# Substitutions in a nanobody against adenosylmethionine decarboxylase

The target is adenosylmethionine decarboxylase, an enzyme of polyamine synthesis, from the PVC group of bacteria. The sequence may cover just one domain.

Target: MKKLLCTLLFISLCSGGLFATDHEEEYQFYGRHFIASYYDCDHAALTDLKQLEDAMNRAVAVCGAQNLKSSKYIFEPDALTMVILLSESHASIHTYPEKNACFVDLFTCGTNCSSEAFDKVLRDYLKPQKVSADLIERQ

The binder is a 117-residue nanobody.

Starting design: QVQLQESGGGLVQAGGSLRLSCAASGSDSRFFAAGWYRQAPGKQRELVAVIWDDGIFLADSVKGRFTISRDNAKNTVYLQMDSLRPEDTAVYYCNAVPEDDLTPLYWGQGTQVTVSS

A model of the two together, with the target as the first chain:
């Protein structure tokens, strides 16, 4: 159970009681948090909300995380805040159309997601001229 | 609706090669993205490679040795594994995300790769 961040593997991956498995398999308290600021993005890409949401969904899909559901809010006319819930945590974006910029983050548990693939999908869509990014390990 | 079937695993000596295949079948089995993961005994499952329309990702531990590719006509993704090492021993799983609905994530049942010294 406590598959909170341990992910489903619990019952399906079967680390039952007597397995006495290493901590690392069942309930490792560990995550990686990719955070980035994208600057000088293509304005049309940043403000076409349907295509932007599609780009976020594509970025999550290629990083290997399971998409559960999302929530969004639109500050009129075209600024987006969106969060995607993943079985392993979340991804989010906050746009600032008047600055042609946005903040994104991808937080995942374990080692099965690629923030590099997530970032590449978003860069290919947003065409930022500058990106400031960090990958933070959390325990 | 979509079923993934891995094949190509087996026993191989260190330095050898294997090619894994993951074929998608079922209604609307075209995929936007597909990936290979592996899990060695006692370890967490880890990402090995991902391929999508415009790019690929390879884990650092396999760069230069593994190649991922796809055949869209057959809805199949491949993992070519060269210069195999005992550390590559694991069950290899594929997954895929459908082309027209990016929410579901399908998994295969896995294929064993064993690399002997």
């Amino acid at each position: 159970m406590k598959k909170l961040l341990c992910t489903l593997l619990f019952i399906s991956l079967c680390s039952g009681g007597l397995f006495a498995t290493d901590h690392e398999e069942e309930y490792q308290f560990y995550g990686r948090h990719f955070i980035a600021s994208y600057y000088d993005c293509d304005h049309a890409a940043l403000t076409d909300l349907k295509q932007l949401e599609d780009a976020m969904n594509r970025a999550v899909a290629v990083c290997g995380a399971q998409n559960l559901k999302s929530s969004k809010y639109i500050f009129e006319p075209d600024a987006l805040t969106m969060v995607i819930l993943l079985s392993e945590s979340h991804a989010s974006i906050h746009t600032y159309p008047e600055k042609n910029a946005c903040f994104v983050d991808l937080f995942t548990c374990g080692t099965n997601c690629s923030s590099e693939a997530f970032d590449k999908v978003l860069r290919d869509y947003l065409k930022p001229q500058k990106v400031s990014a960090d990958l933070i390990e959390r325990q | 609706q979509v079923q993934l079937q891995e094949s190509g695993g087996g026993l191989v000596q260190a330095g050898g090669s294997l090619r894994l295949s993951c074929a998608a079948s079922g209604s609307d089995s075209r995929f936007f993205a597909a990936g290979w993961y592996r899990q060695a005994p006692g370890k967490q499952r880890e990402l090995v490679a991902v391929i999508w329309d415009d790019g690929i990702f390879l884990a650092d531990s396999v760069k230069g040795r593994f190649t991922i590719s796809r055949d869209n006509a057959k809805n199949t993704v491949y993992l070519q594994m060269d210069s195999l090492r005992p550390e590559d021993t694991a069950v290899y799983y594929c997954n895929a995300v459908p082309e027209d609905d990016l929410t579901p994530l399908y998994w295969g049942q896995g294929t064993q790769v064993t690399v002997s010294s």

The site centres on two helical stretches of the target, N57 to C63 and E116 to D124, and the adjoining loops around Q66 and N112. Numbering runs sequentially along each chain, without an antibody scheme. All structures, and all verdicts on whether binding rises, falls or holds, are computed rather than measured.

## 1. L105Y

Binder L105, in CDR3, rests against target Q66. How does a tyrosine compare?

Result: The design is inferior by the score to the start, which remains the running best. Y105 hydrogen bonds to the target backbone at A61, G64 and A65 and still touches Q66. These added contacts do not explain the decline.

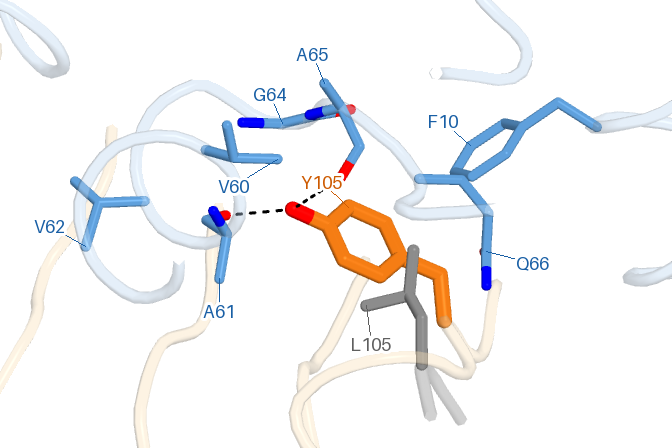
L105Y beside target A61, G64, A65 and Q66, with the old side chain gray, the new one orange and target residues blue. Dashes in these pictures mark polar contacts in a single prediction; a bond that most other predictions lack is treated as absent in the text.

## 2. W52I + D54W + V97W + L102H

In CDR2, W52 lies against target V62, A117, K120 and V121, while D54 has no lasting partner. In CDR3, V97 meets target A61, and L102 meets target N57 and R58. What follows from replacing all four?

Result: The score rates this far inferior, and no reliable pose emerges. Losing the broad tryptophan ring at 52 is a plausible cause, though the substitutions cannot be separated.

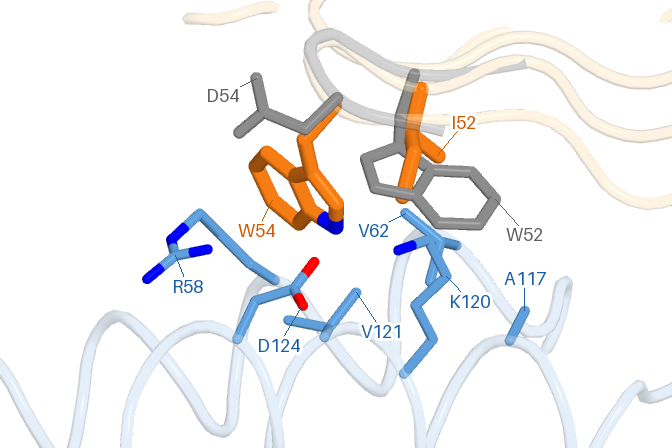
W52I and D54W laid onto the earlier pose, near target V62, K120, V121 and D124.

## 3. F32L + W52R

CDR1's F32 covers target R58, A61 and V62, and W52 spans both target helices. How do leucine and arginine fare in place of these aromatics?

Result: This design is far inferior by the score, with no dependable placement. Arginine would bring positive charge to a largely nonpolar patch beside target K120, which may matter, but neither substitution is tested alone here.

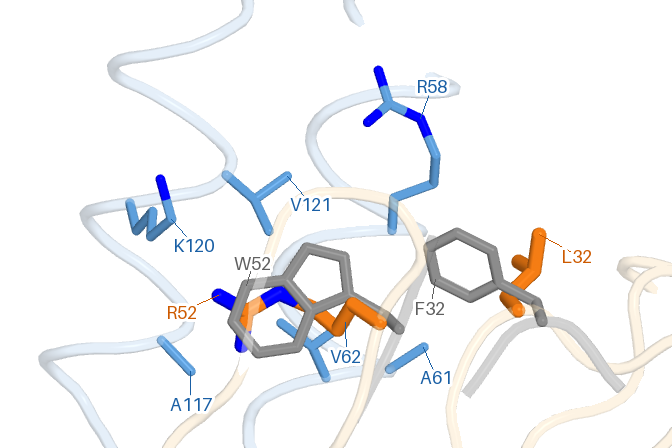
F32L and W52R on the earlier pose, with target R58, A61, V62, K120 and V121.

## 4. F32L + A34M + D54E + F57N

F32 sits on the target helix around A61, and CDR2's F57 leans on target S114 and E116. Binder A34 and D54 make no consistent contact. What do these substitutions do?

Result: By the score it is far inferior. The binder's position is uncertain, so no contacts point to a cause.

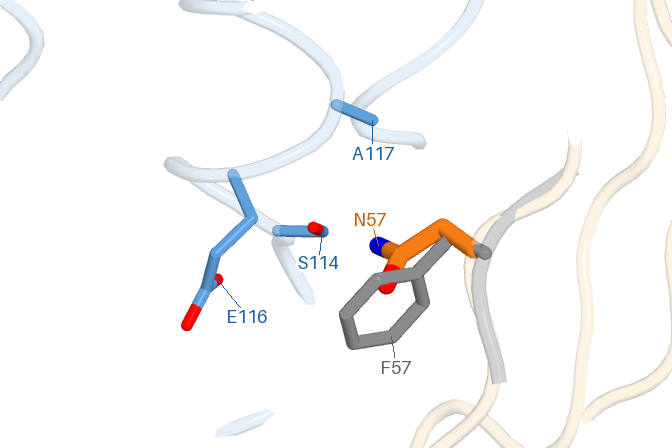
F57N overlaid on the earlier pose, by target S114, E116 and A117.

## 5. D54E + G55S + F57N + L58Y

Within CDR2, G55 grazes target K120 and F57 touches target S114 and E116, while D54 and L58 lack regular partners. What happens when this stretch is rewritten?

Result: The variant is far inferior by the score and finds no convincing pose. It shares D54E and F57N with design 4, which casts suspicion on them without isolating either.

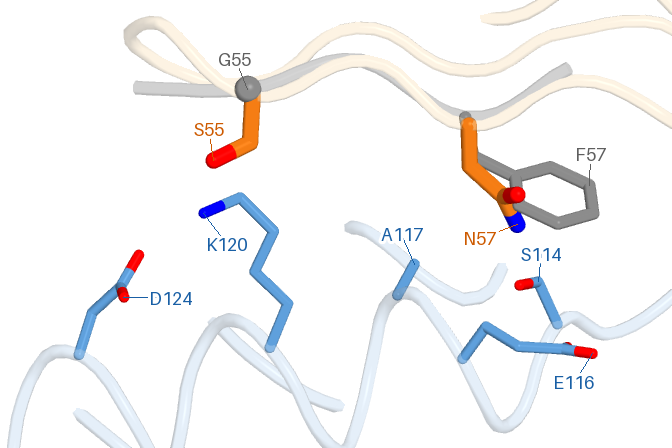
G55S and F57N placed on the earlier pose, near target S114, E116 and K120.

## 6. L105S

What if binder L105, the partner of target Q66, becomes a small polar residue?

Result: The design proves far inferior by the score. S105 only brushes Q66, and framework L47 loses target S114, although binder Q44 picks up target T111. Serine is probably too short to cover this loop.

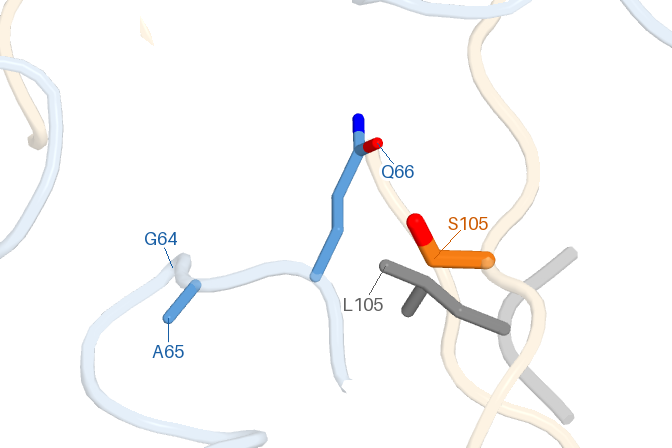
L105S next to target G64, A65 and Q66.

## 7. F32E + W52L + V97W + L102T

Binder F32, V97 and L102 together cover the target helix from N57 to V62, and W52 bridges from V62 to the second helix. How does this combination compare?

Result: It is far inferior by the score, and its docking is unresolved. An acid beside nonpolar target residues and a smaller side chain at 52 could both contribute.

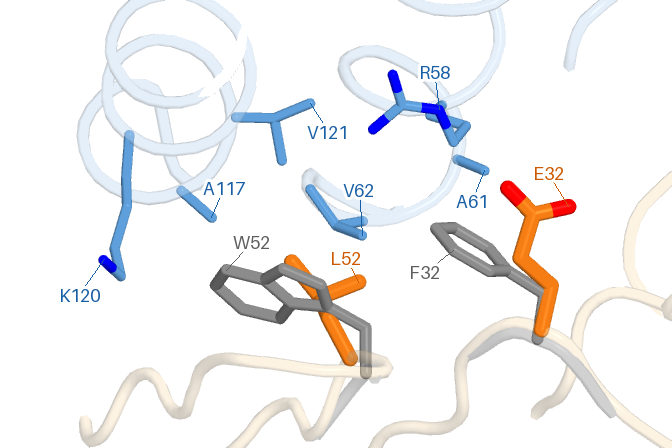
F32E and W52L superposed on the earlier pose, with target R58, V62, A117 and V121.

## 8. F57A

Binder F57 lays its ring against target S114 and E116. What is the effect of trimming it to a methyl group?

Result: Superior by the score, this design becomes the running best. A57 keeps E116 and gives up S114, while framework Q39 and Q44 gain hydrogen bonds to target E26. The smaller side chain may let the nanobody settle more comfortably.

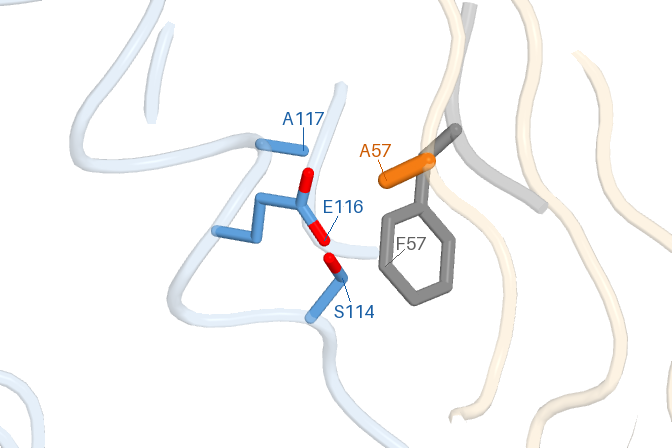
F57A beside target S114, E116 and A117.

## 9. F32L + L105R

In the running best, F32 touches target R58, A61 and V62, and L105 touches target Q66. How does this pair of substitutions fare?

Result: The pair is superior by the score and joins F57A in the running best. The pose shifts. L32 retains target R58 and V62, while R105 hydrogen bonds to the backbone of target A61 and lies on G64. Framework Y37 gains a bond to the target's N112 backbone and L47 reaches target C113, though Q44 loses its bond to target E26.

Arginine plausibly suits the end of this helix, where backbone carbonyls are exposed, but the credit cannot be divided. F32L is evidently tolerable here, which points toward W52R as the trouble in design 3.

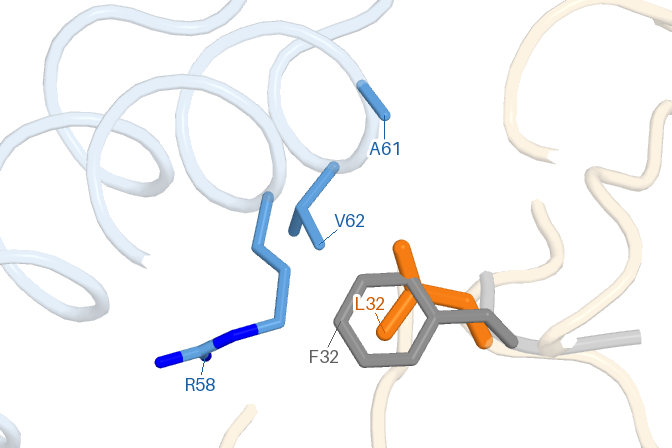
F32L against target R58, A61 and V62.

## 10. A57Y + L102E

Binder A57 now touches target E116 and A117, and L102 lies along target N57, R58 and A61. What do a ring and an acid do in these places?

Result: The score places it far inferior to the running best. Y57 hydrogen bonds to target S114, but E102 has no stable contact, despite the positive R58 that leucine touched. The pose moves, binder L32 and A33 leave target V62, and Y37 loses its bond to target N112. Bulk at 57, lost nonpolar contact at 102, or both may be responsible.

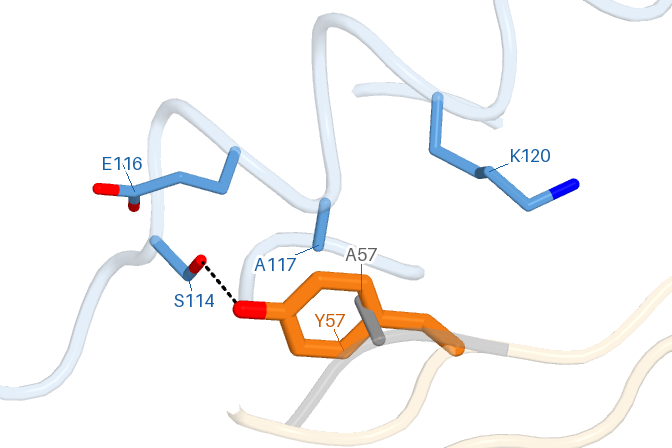
A57Y with target S114, E116, A117 and K120.

## 11. I56T

CDR2's I56 hydrogen bonds to target K120 through its own backbone. How does threonine compare?

Result: The two are about level by the score, and the running best is unchanged. T56 makes the same bond, as expected for a contact that does not use the side chain.

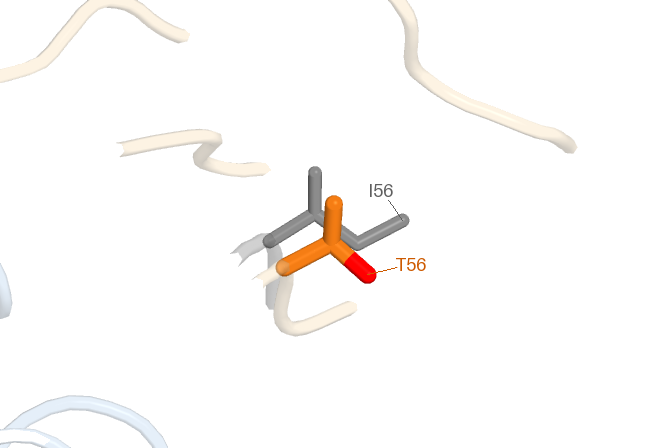
I56T, with no target residue near enough to draw.

## 12. D54P + L58I + L102F + R105D

Binder D54 sits against the like-charged target D124, and L58 skims target E116. L102 lies on the target helix, and R105 bonds to its backbone at A61. What comes of changing all four?

Result: This one is far inferior by the score and cannot be placed reliably. Aspartate cannot donate arginine's hydrogen bond and proline may distort CDR2, but the cause remains open.

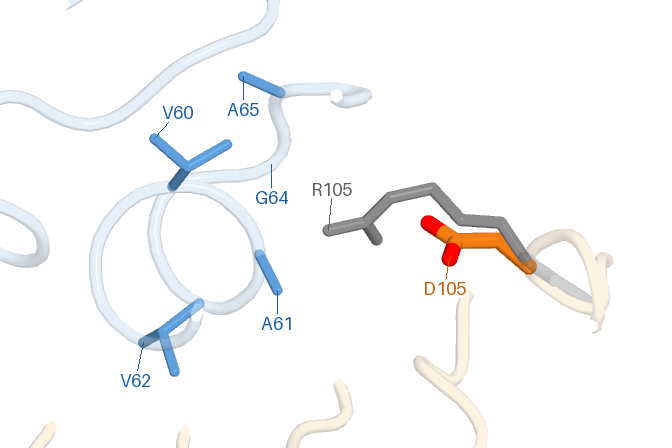
R105D laid onto the earlier pose, near target A61, G64 and A65.

## 13. R105E

R105 bonds to the backbone of target A61 and rests on G64. What does reversing its charge do?

Result: Glutamate is inferior by the score. It loses the bond and makes only glancing contact with target G64 and A65. Since tyrosine also bonded here without benefit, arginine's positive charge and flexible reach probably matter beyond hydrogen bonding alone.

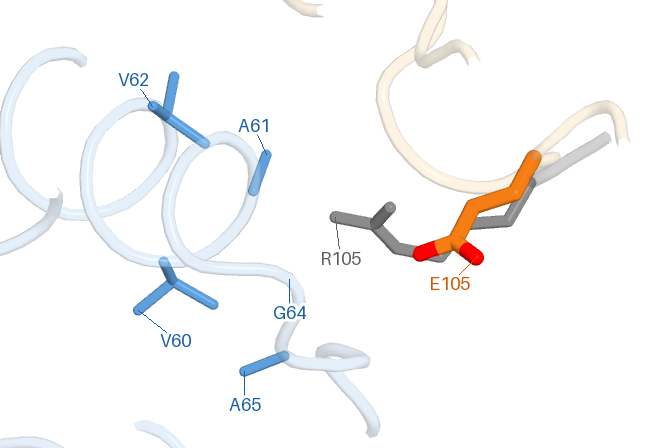
R105E by target A61, G64 and A65.

## 14. V50Y + I56Y + L58H + T103L

In CDR2, V50 meets target V62, I56 bonds through its backbone to target K120, and L58 skims target E116. CDR3's T103 grazes target Q66. How do these replacements fare?

Result: They are far inferior by the score, with no trustworthy pose. Tyrosine at 50 may crowd target V62, although any of the four could contribute.

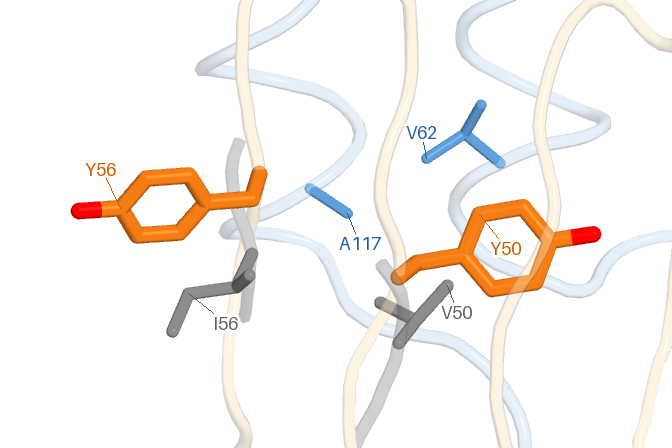
V50Y and I56Y near target V62 and A117.

## 15. W52E

W52 covers target V62, A117, K120 and V121, with positive and negative target residues nearby. How does an acid do here?

Result: By the score, this single substitution is far inferior. E52 forms a salt bridge with target R58 but also approaches the negative D124. The pose shifts, binder I56 loses its bond to target K120, and A57 leaves target A117. The ion pair apparently cannot replace a broad nonpolar ring, consistent with the isoleucine, arginine and leucine designs.

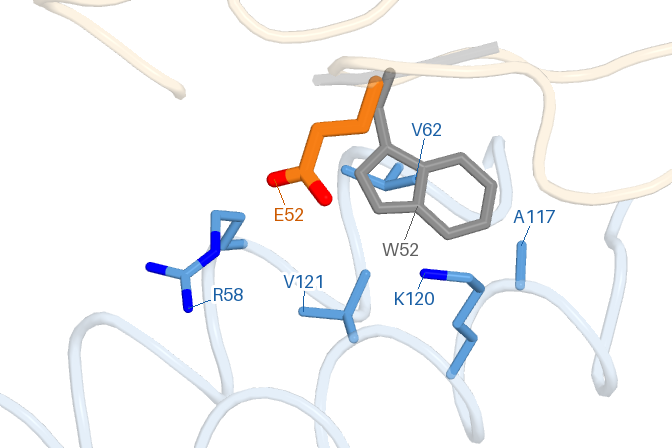
W52E among target R58, V62, A117, K120 and V121.

## 16. L58E + T103S

Binder L58 and T103 lightly touch target E116 and Q66, respectively. What effect does this pair have?

Result: The score is essentially unchanged, and neither substitution is kept. E58 still only skims E116, while S103 bonds to Q66 through its own backbone. Both side chains are probably too peripheral for these changes to matter.

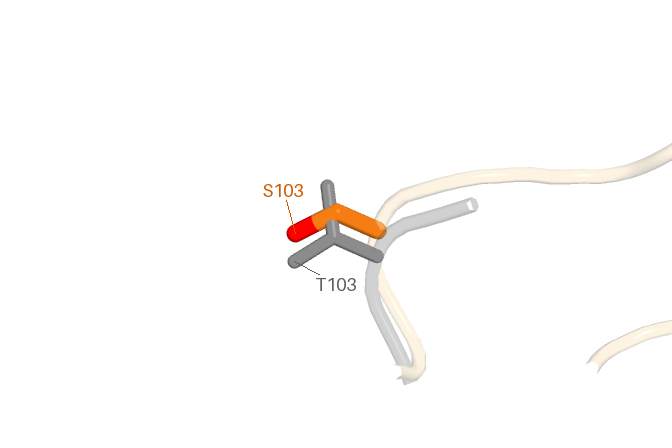
T103S, with no target residue close enough to show.

## 17. V97F

V97 makes only faint contact with target A61 in the running best. What does a larger hydrophobic residue do?

Result: The design comes out inferior by the score. F97 does press against A61, but binder L102 loses target N57, R58 and A61. The ring seems to gain its contact at that leucine's expense.

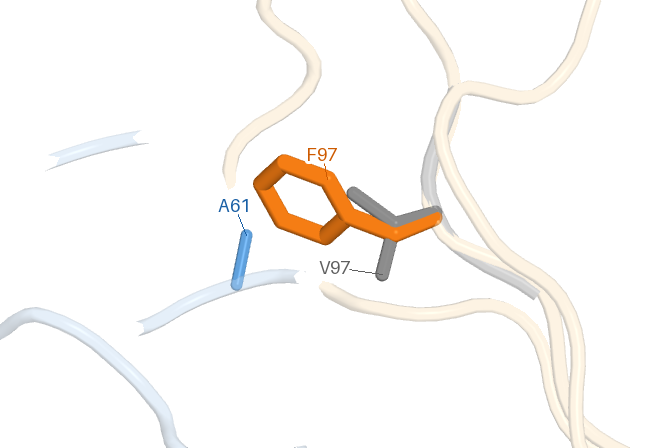
V97F beside target A61, with the old binder laid onto the new pose.

## 18. A34M + I56T + D100E + P104R

CDR1's A34 and CDR3's D100 and P104 have no persistent target contact, and I56 bonds through its backbone to target K120. How does this set compare?

Result: It is superior by the score and becomes the running best. M34, E100 and R104 still have no steady partners, and T56 keeps the bond. Framework E46 gains target T111, while L102 loses target A61. The contacts do not explain the improvement. I56T alone was neutral, so the other substitutions may act indirectly, perhaps on loop shape.

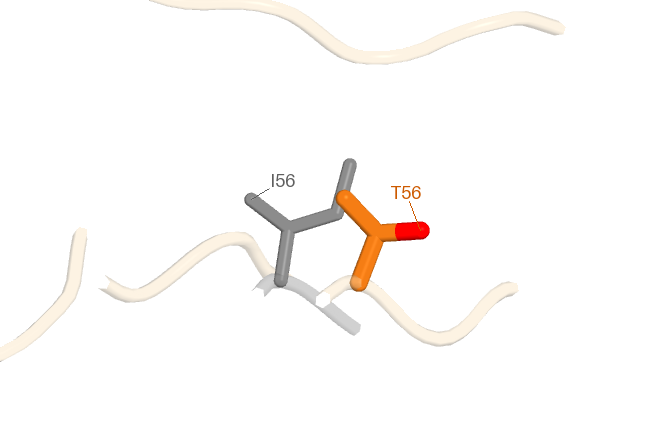
I56T, with no target residue within drawing range.

## The overall best

Design 18 carries F32L + A34M + I56T + F57A + D100E + P104R + L105R. It is far superior to the start by the score, and its interface is predicted with confidence.

Final design: QVQLQESGGGLVQAGGSLRLSCAASGSDSRFLAMGWYRQAPGKQRELVAVIWDDGTALADSVKGRFTISRDNAKNTVYLQMDSLRPEDTAVYYCNAVPEEDLTRRYWGQGTQVTVSS

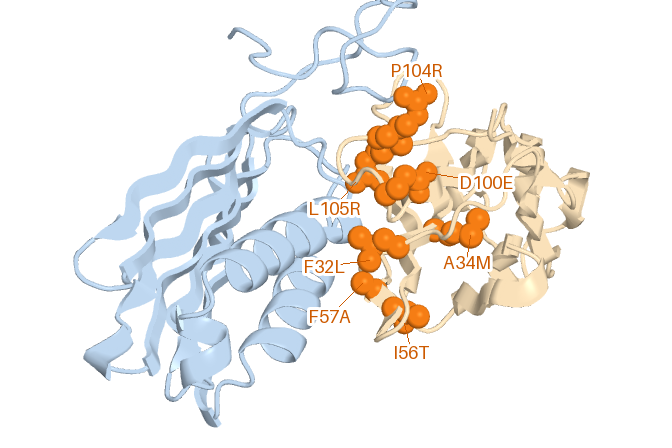
The final complex, with the target pale blue, the binder pale orange and side chains that differ from the start as orange spheres.

## What this target wants

The predictions favor a nonpolar core around target V62, formed by binder L32, A33, V50 and especially W52, whose large ring also reaches target A117, K120 and V121. They favor a small residue at binder position 57, facing target E116 and A117, and a long, positive arginine at 105 to meet the target backbone at A61 and A65. A compact V97 appears to let L102 stay against target N57 and R58.

The framework also carries the modelled interface. Binder Y37, R45, E46 and L47 hold the target's T111 to S114 loop, and K63 forms a salt bridge with target E116. Binder T56 and T103 hydrogen bond through their backbones and tolerate modest side-chain changes.

The predictions disfavor replacing W52, adding bulk at 57 or 97, and putting serine, tyrosine or an acid at 105. A new hydrogen bond or salt bridge does not ensure stronger predicted binding, particularly when existing nonpolar contacts are lost.